User: The target is a SnoaL-like domain-containing protein from Bacteroidota, and the binder is a nanobody.

Target sequence: MKKLLTAYVILFLGFTGLSAQSKNGFEKEKTEISTMLDAFNVAAAKADYNTYFNYFADESTFIGTDATEIWDKKAFMIWAKPHFDKKKTWNFTALKRNVYFSKDGKLAWFDELLDTQMKICRGSGVVEKINGSWKIRQYVLSMTVPNEVVDKVVAEKTPLEEVLIRQLKTK

Starting nanobody: QVQLQESGGGLVQPGGSLRLSCAASGTSSGFYTAGWYRQAPGKERELVASIYSSGTTGYAESVEGRFTISRDNVKNTLYLQMNSLKPEDTAMYYCRDYLYNSWGQGTQVTVSS

Folding the sequences together gives this model.
């Protein structure tokens, strides 16, 4: 009993020291970004169009799971509007997130695993602090493929992606 | 890598119609996601119409119901049908291929009495 109390006090003091040291690693900013990205997913789930798109910087890019889906903010807004109006949007939940910072802490990049209707997707991208708020500069959404089924996925997508591959190789 | 060339602009009276074309060269697969933008003097370039890989289309509120985007991927051409034109539609119009991030050089549309 006394040894456990001493261990808890030591751990608390050690944790307090680690918390102070973590300020040099942008821990506040990491929490702000994670909170913003969670709220971004909630805004989609609630079909809250204006809140969702306010998380994007004015000059930003959304890159979808299809290789041909590379959209600026306005193109994404136009595509999304009918889905939000009908309340037929998506409900993504972050399972794991990593956030990394530039030296001055004003630019960050992240990766996350998402629980989605497509099962695990990877979200990744760049966020920037603009006028005191974190905004998405780029969001890339990708489906993940377990190694055990890669050959099946390759077989299914080959006829479609061979066309695109040839087009992209043309000079 | 993809070269885009707009045509079909010109001078038209209010209420008139124009059809813009955007010819793509350097590829035979046509357009996936593409858009028409416009820029009036002293204003920022704005997206007015988009077409997506699925064939779904979308429009800015200022042109909805008057403009129609379409594509013919046999001809590798993107179109903008502009009806009921207003003086506010006066701008340089640009097509964009999103996959290549390629822009055309623009075609002038002038709507005046």
């Amino acid at each position: 009993m006394k040894k456990l109390l001493t261990a808890y006090v030591i751990l608390f003091l050690g944790f307090t020291g680690l918390s102070a040291q973590s300020k040099n690693g942008f821990e506040k900013e990491k929490t702000e970004i994670s909170t913003m990205l969670d709220a971004f997913n909630v805004a989609a789930a609630k079909a809250d169009y204006n809140t969702y798109f306010n998380y994007f910087a004015d000059e930003s890019t959304f890159i979808g799971t299809d290789a041909t889906e590379i959209w600026d903010k306005k193109a994404f807004m136009i595509w999304a509007k009918p889905h939000f109006d009908k309340k037929k949007t998506w409900n993504f939940t972050a399972l794991k997130r990593n956030v990394y910072f530039s030296k001055d802490g004003k630019l960050a990049w992240f990766d996350e695993l998402l629980d989605t209707q497509m099962k695990i997707c990877r979200g990744s991208g760049v966020v920037e602090k603009i006028n005191g708020s974190w905004k998405i500069r780029q969001y890339v959404l990708s489906m993940t493929v377990p190694n055990e089924v890669v050959d099946k996925v390759v077989a299914e997508k080959t006829p479609l992606e061979e066309v695109l591959i040839r087009q992209l190789k043309t000079k | 890598q993809v070269q885009l060339q707009e045509s079909g602009g010109g001078l038209v009276q209010p209420g008139g119609s124009l059809r813009l074309s955007c010819a793509a060269s350097g590829t035979s697969s046509g357009f996936y996601t593409a858009g028409w933008y416009r820029q009036a003097p002293g204003k920022e370039r704005e997206l007015v119409a988009s077409i997506y890989s699925s064939g779904t289309t979308g429009y800015a509120e200022s042109v909805e119901g008057r403009f129609t985007i379409s594509r013919d991927n046999v001809k590798n051409t993107l179109y903008l049908q502009m009806n009921s034109l207003k003086p506010e539609d006066t701008a340089m119009y640009y097509c964009r291929d999103y996959l290549y991030n390629s822009w055309g050089q623009g075609t002038q549309v002038t709507v005046s009495s």

Where on the target does it sit?

Model: It covers the target's strand residues W71 and D72, a helical stretch from K74 to W79, the loop at T68, and a helix carrying L164, Q167 and L168. Numbering is sequential along each chain and follows no antibody scheme. Every structure and outcome here is a computed estimate, not a measurement. Each mutant is compared with the reference, meaning the best design so far.

User: What is the impact of R96->Y + Y98->N on binding strength?

Model: It is predicted to fall sharply. In the binder's CDR3, R96 forms a salt bridge with target D72, while Y98 rests against target W71 and A75. The mutant gives up the positive charge at 96 and the ring at 98, and it cannot be placed reliably. Either loss could be responsible.

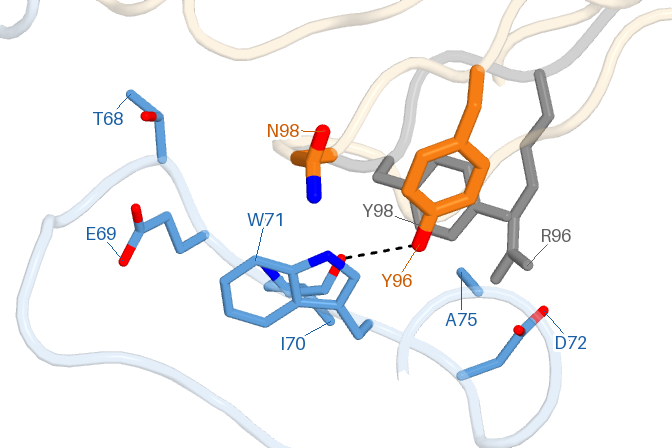
R96->Y + Y98->N near target W71, D72 and A75, with old side chains in gray, new ones in orange and target residues in blue. Throughout, dashed lines are the polar contacts of just the one model drawn; only those that persist from model to model count as bonds in the text.

User: Does Y52->K + Y100->H make it a better binder?

Model: No, a far worse one is predicted. Y52 in CDR2 lies against target W71 and W79 and hydrogen-bonds to the backbone of A75 and W79. Y100 in CDR3 touches target L168 and bonds to the Q167 backbone. Neither replacement is likely to reproduce tyrosine's combination of ring and hydroxyl, and the pose becomes uncertain.

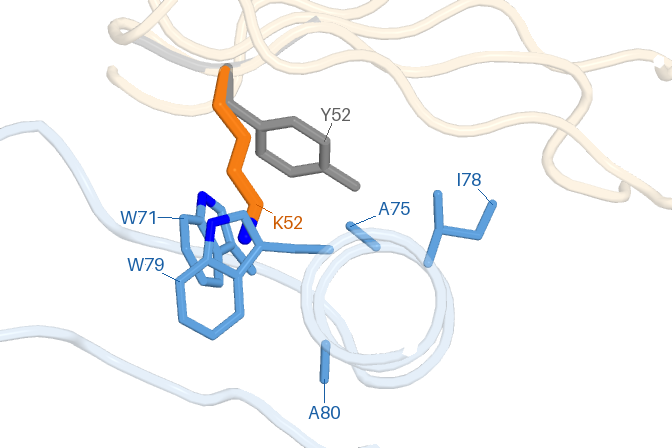
Y52->K, overlaid on the reference pose, near target W71, A75 and W79.

User: Is S53->Y + L99->G better, worse or a tie?

Model: Much worse, as modelled, with no dependable pose. S53 in CDR2 hydrogen-bonds to target T68, and L99 in CDR3 meets target L168. Tyrosine may crowd the T68 loop, while glycine removes a hydrophobic side chain and may loosen CDR3.

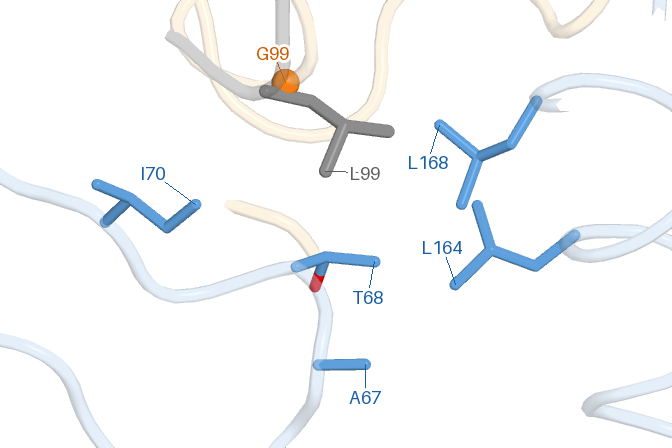
L99->G, overlaid on the reference pose, near target T68, L164 and L168.

User: How would you describe the impact of T27->V + Y98->V?

Model: Strongly negative, the prediction suggests. T27 in CDR1 only grazes target Q167, so the likelier cause is the loss of binder Y98's ring against target W71. Valine is hydrophobic but much shorter. With no trustworthy pose, that remains an inference.

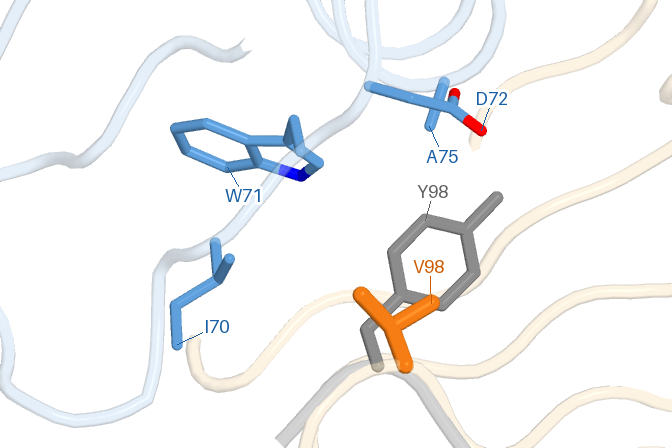
Y98->V beside target W71 and A75.

User: Is S29->N + G30->N an improvement or a regression?

Model: A predicted improvement, and it becomes the reference. In CDR1, N29 keeps serine's hydrogen bond to target Q167, though with less packing. Binder position 30, previously just brushing Q167, now bonds to it through its own backbone. The pair may settle the loop into a shape that suits this polar side chain.

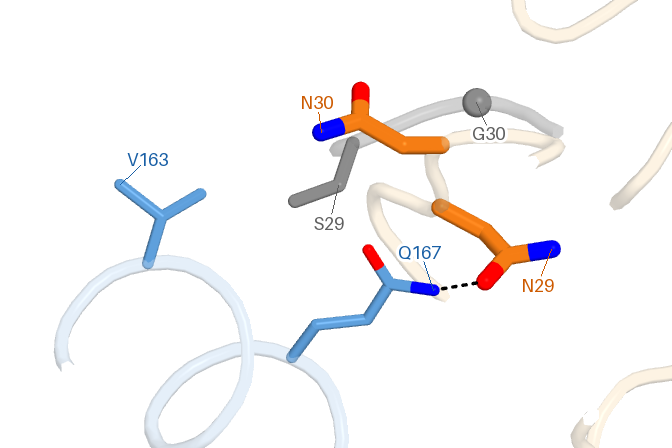
S29->N + G30->N beside target V163 and Q167.

User: Does the nanobody bind better with S50->T + G58->R + Y98->E?

Model: No, it is expected to bind far worse, and no clear pose emerges. S50 and G58 in CDR2 skim target I78, where larger residues may not fit. Glutamate at binder position 98 removes the ring and could also repel the nearby target D72.

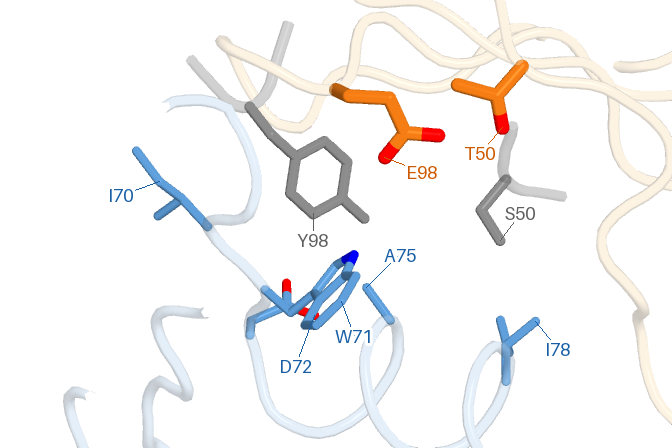
Y98->E + S50->T near target W71, D72 and I78.

User: What does N29->V + Y32->D + Y52->T do to binding strength?

Model: Predicted strength drops steeply, and the placement is unreliable. Valine cannot make a side-chain hydrogen bond to target Q167. Aspartate puts a charge where CDR1's Y32 covers target T68 and L164, and threonine is probably too short to span target W71 and W79 as binder Y52 does.

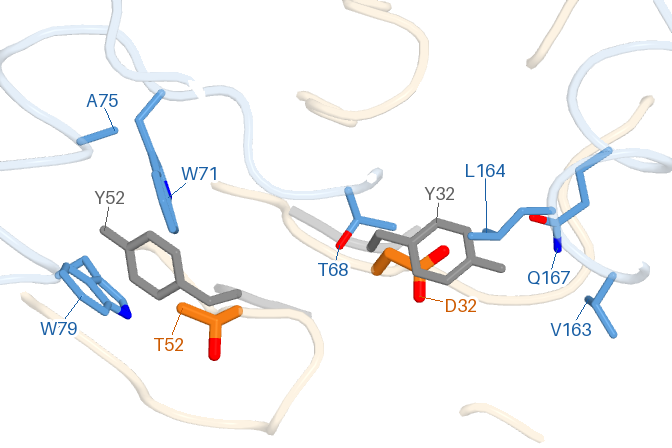
Y52->T + Y32->D among target T68, W71, W79 and L164.

User: Does Y59->M + Y98->F give a better binder?

Model: Yes, according to the prediction, and both mutations join the reference. Binder F98 keeps the packing against target W71 and A75, so the hydroxyl appears dispensable. Position 59 in CDR2 hardly reaches target I78 before or after, and binder N29 loses its bond to target Q167. The contacts do not explain the gain.

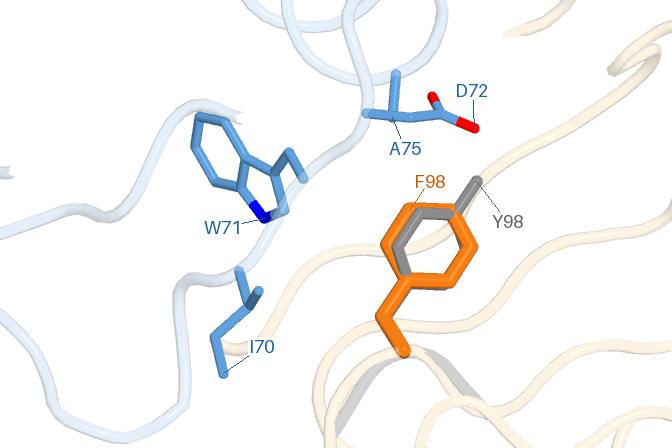
Y98->F beside target W71, D72 and A75.

User: How would you tag S50->T + L99->Y: better, worse or tie?

Model: Worse, by a wide computed margin. Binder T50 stays peripheral, while Y99 spreads from target L168 onto T68 and L164. Binder Y32 gains a hydrogen bond to target Q167, but binder N30 and Y100 lose theirs, and binder T33 loses its bond to the target's T68 backbone. The larger ring may push its neighbours out of position.

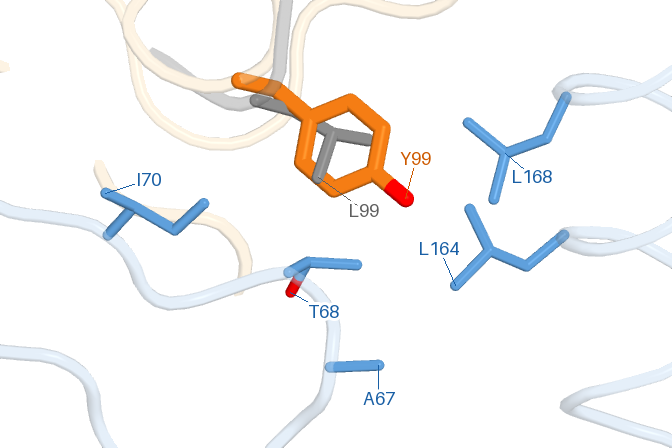
L99->Y among target T68, L164 and L168.

User: What sort of effect does T33->N + S53->T have?

Model: A very negative one, going by the prediction. N33 in CDR1 keeps threonine's contacts with target W71 and the T68 backbone, and adds a hydrogen bond to T68. Binder T53 bonds to T68 as serine does. Nothing in these contacts accounts for the drop.

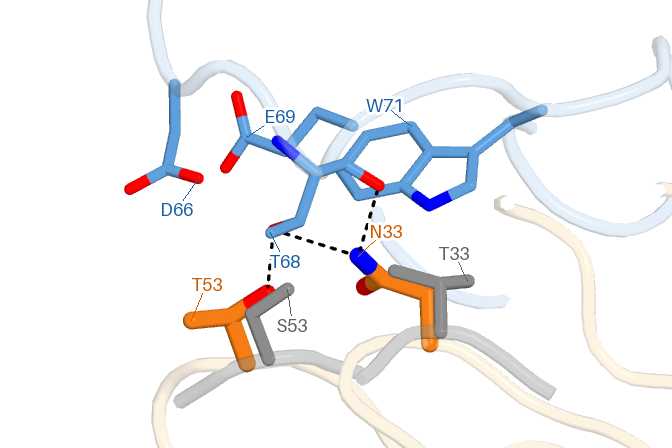
T33->N + S53->T beside target T68 and W71.

User: Is Y52->R + M59->F an advance on the reference or a regression?

Model: A large predicted regression, with no convincing pose. Arginine can hydrogen-bond, but its flexible, charged side chain is probably a poor substitute for binder Y52's ring against target W71 and W79. Binder M59 makes little contact, though its mutation may contribute too.

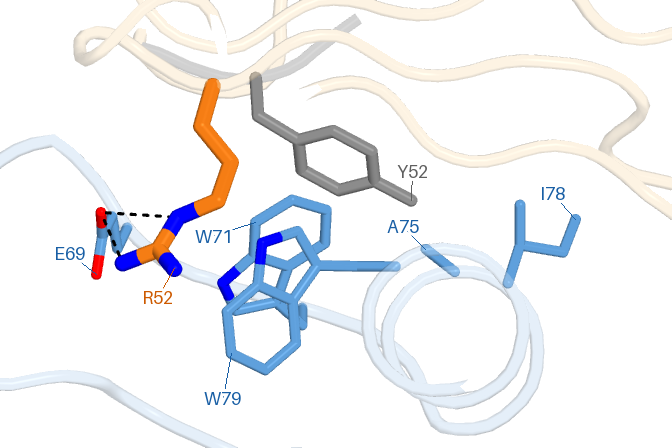
Y52->R near target W71, A75 and W79.

User: Is the target bound better with Y52->A + Y100->K?

Model: No, far worse in the model. Binder A52 still touches target W71 but loses the packing and backbone bonds at A75 and W79. Binder K100 scarcely reaches target Q167 and L168, and binder T33 loses its bond to target W71. New packing by binder T56 and L99 apparently cannot make up for the tyrosines.

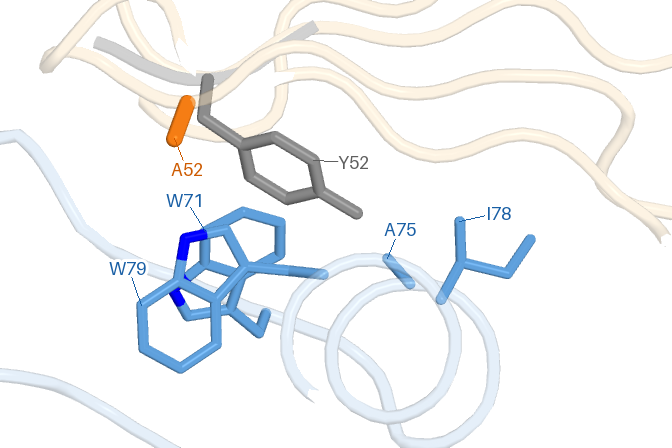
Y52->A facing target W71, A75 and W79.

User: How does binding strength respond to G26->R + S53->T + T56->Q?

Model: It is predicted to increase, making this mutant the reference. Binder positions 26 and 56 have no steady contact beforehand. Now R26 in CDR1 lies along target T170 and K171 and bonds to the K171 backbone, while Q56 in CDR2 leans on target W79 and hydrogen-bonds to W79 and H83. Binder T53 keeps the bond to target T68. The longer reach at both edges plausibly explains the gain, although no mutation is isolated.

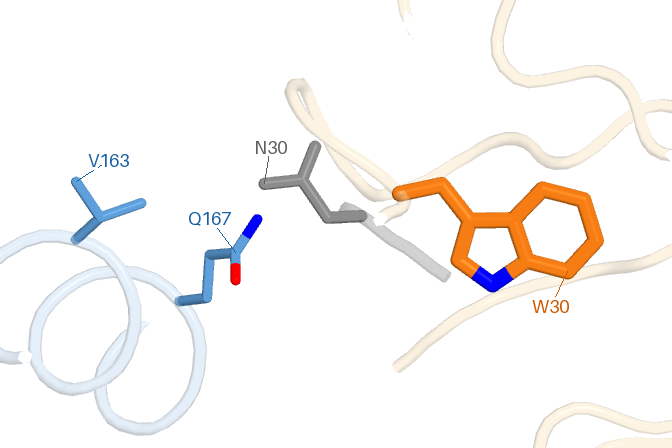
N30->W beside target V163 and Q167.

User: Before that change of reference is applied, the order of comparison puts N30->W + R96->E first, against the design that still has G26, S53 and T56. Does it make a better binder?

Model: No, a far worse one is predicted, with no reliable pose, so it is not carried forward. Glutamate at binder position 96 replaces the salt bridge with a like charge facing target D72. Bulky tryptophan may also disturb the backbone bond from binder N30 to target Q167. The reference from here on is the one carrying G26->R + S53->T + T56->Q.

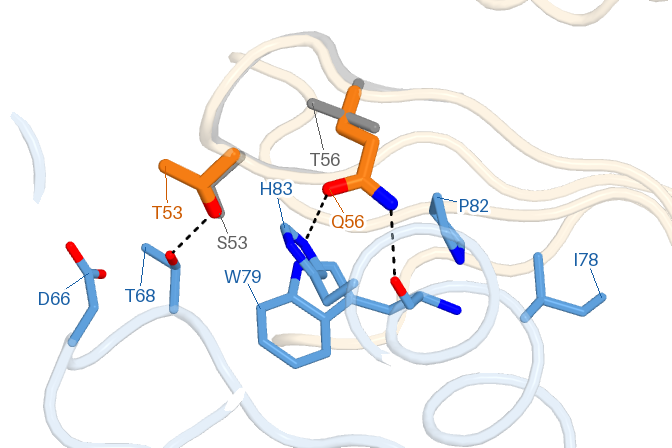
T56->Q + S53->T near target T68, W79 and H83.

User: Is T53->I + R96->N better, worse or tied?

Model: Far worse, as computed, and the pose is unresolved. Isoleucine lacks the hydroxyl that binder T53 offers target T68, and neutral asparagine cannot form a salt bridge with target D72.

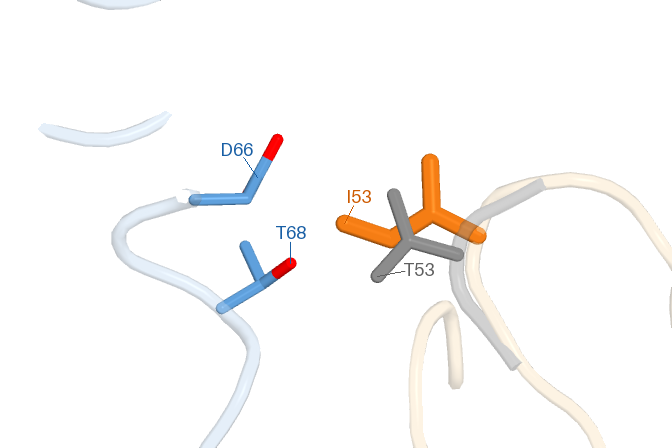
T53->I, overlaid on the reference pose, near target D66 and T68.

User: How would you describe the effect of S28->N + S50->D + G58->A?

Model: Heavily negative in the prediction, with no settled placement. S28 in CDR1 only brushes target Q167 and T170, as binder S50 and G58 do target I78, so lost contacts explain little. Burying aspartate near the hydrophobic I78 is one possible cost.

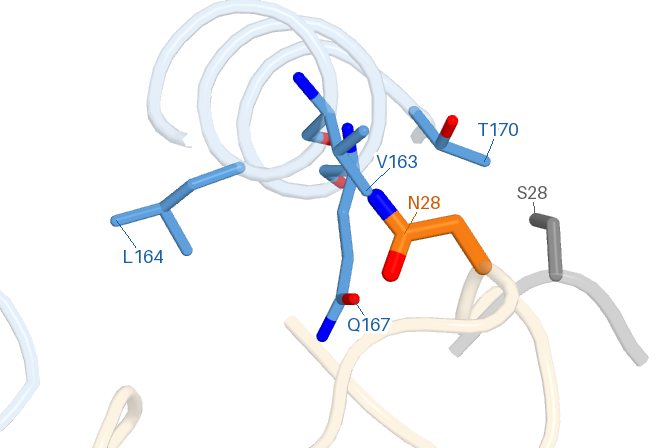
S28->N, overlaid on the reference pose, near target Q167 and T170.

User: Is Y52->F + Q56->T + F98->Y an improvement or a regression?

Model: A predicted regression. Binder F52 still lies against target W71 and W79 but has no hydroxyl for the backbone bonds. Binder T56 loses hold of target W79 and H83, while binder Y98 keeps its packing and adds target I70. The missing hydrogen bonds are a plausible cause.

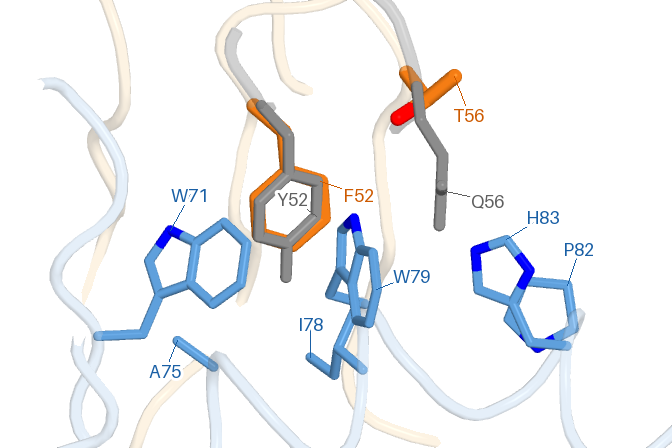
Y52->F + Q56->T near target W71, W79 and H83.

User: Does the nanobody bind better with Y32->T + S50->G + L99->F?

Model: No, much worse binding is expected. Binder T32 keeps target T68 but loses L164, and binder G50 remains marginal. Binder F99 spreads over target T68, I70, L164 and L168, yet binder R26, N30 and T33 lose hydrogen bonds. As with tyrosine, a ring at 99 may gain contact at its neighbours' expense.

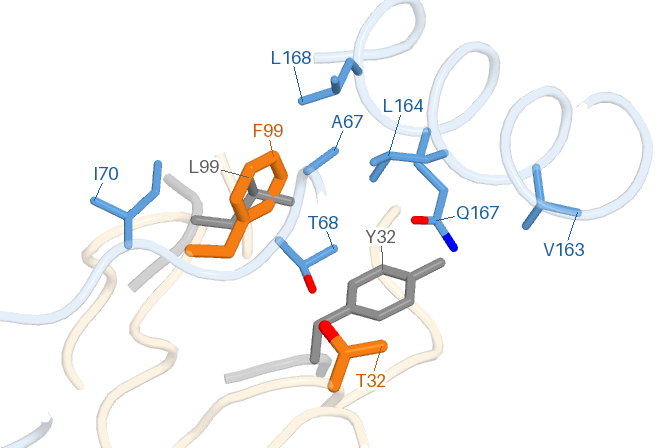
L99->F + Y32->T among target T68, I70, L164 and L168.

User: Which design is best overall?

Model: The one carrying G26->R + S29->N + G30->N + S53->T + T56->Q + Y59->M + Y98->F, which is predicted to bind far better than the start.

Its sequence: QVQLQESGGGLVQPGGSLRLSCAASRTSNNFYTAGWYRQAPGKERELVASIYTSGQTGMAESVEGRFTISRDNVKNTLYLQMNSLKPEDTAMYYCRDFLYNSWGQGTQVTVSS

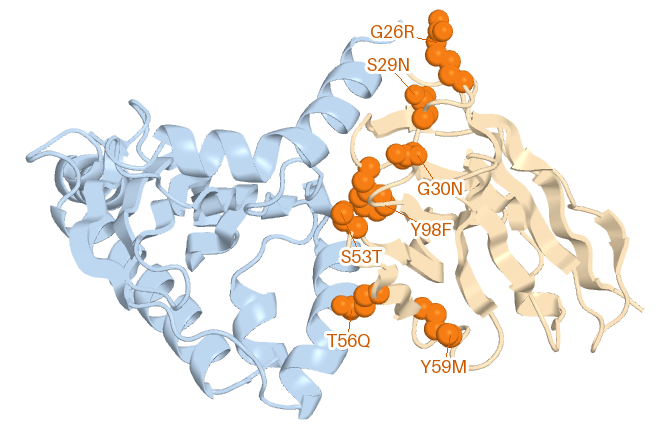
The whole final complex, with the target in pale blue, the binder in pale orange and side chains that differ from the start as orange spheres.

User: What does this target want from a binder?

Model: The predictions favor aromatic rings against target W71, A75 and W79: tyrosine at binder position 52, where the hydroxyl can reach the backbone, and phenylalanine at 98. They also favor binder R96 opposite target D72, a small hydroxyl side chain at binder 53 for target T68, and threonine at binder 33. Binder Y32, L99 and Y100 cover target L164 and L168, while the backbone of binder N30 meets target Q167. At the edges, long polar side chains such as binder R26 and Q56 extend the interface. Framework Y37 and L47 also contact the target but are never varied.

The predictions disfavor mutants that remove the rings at binder 32, 52, 98 or 100, lose the positive charge at 96, or put glycine or an aromatic residue at 99. Because the mutations come in groups, these preferences are inferences. Added contact seems to help mainly when the central packing and most existing hydrogen bonds survive.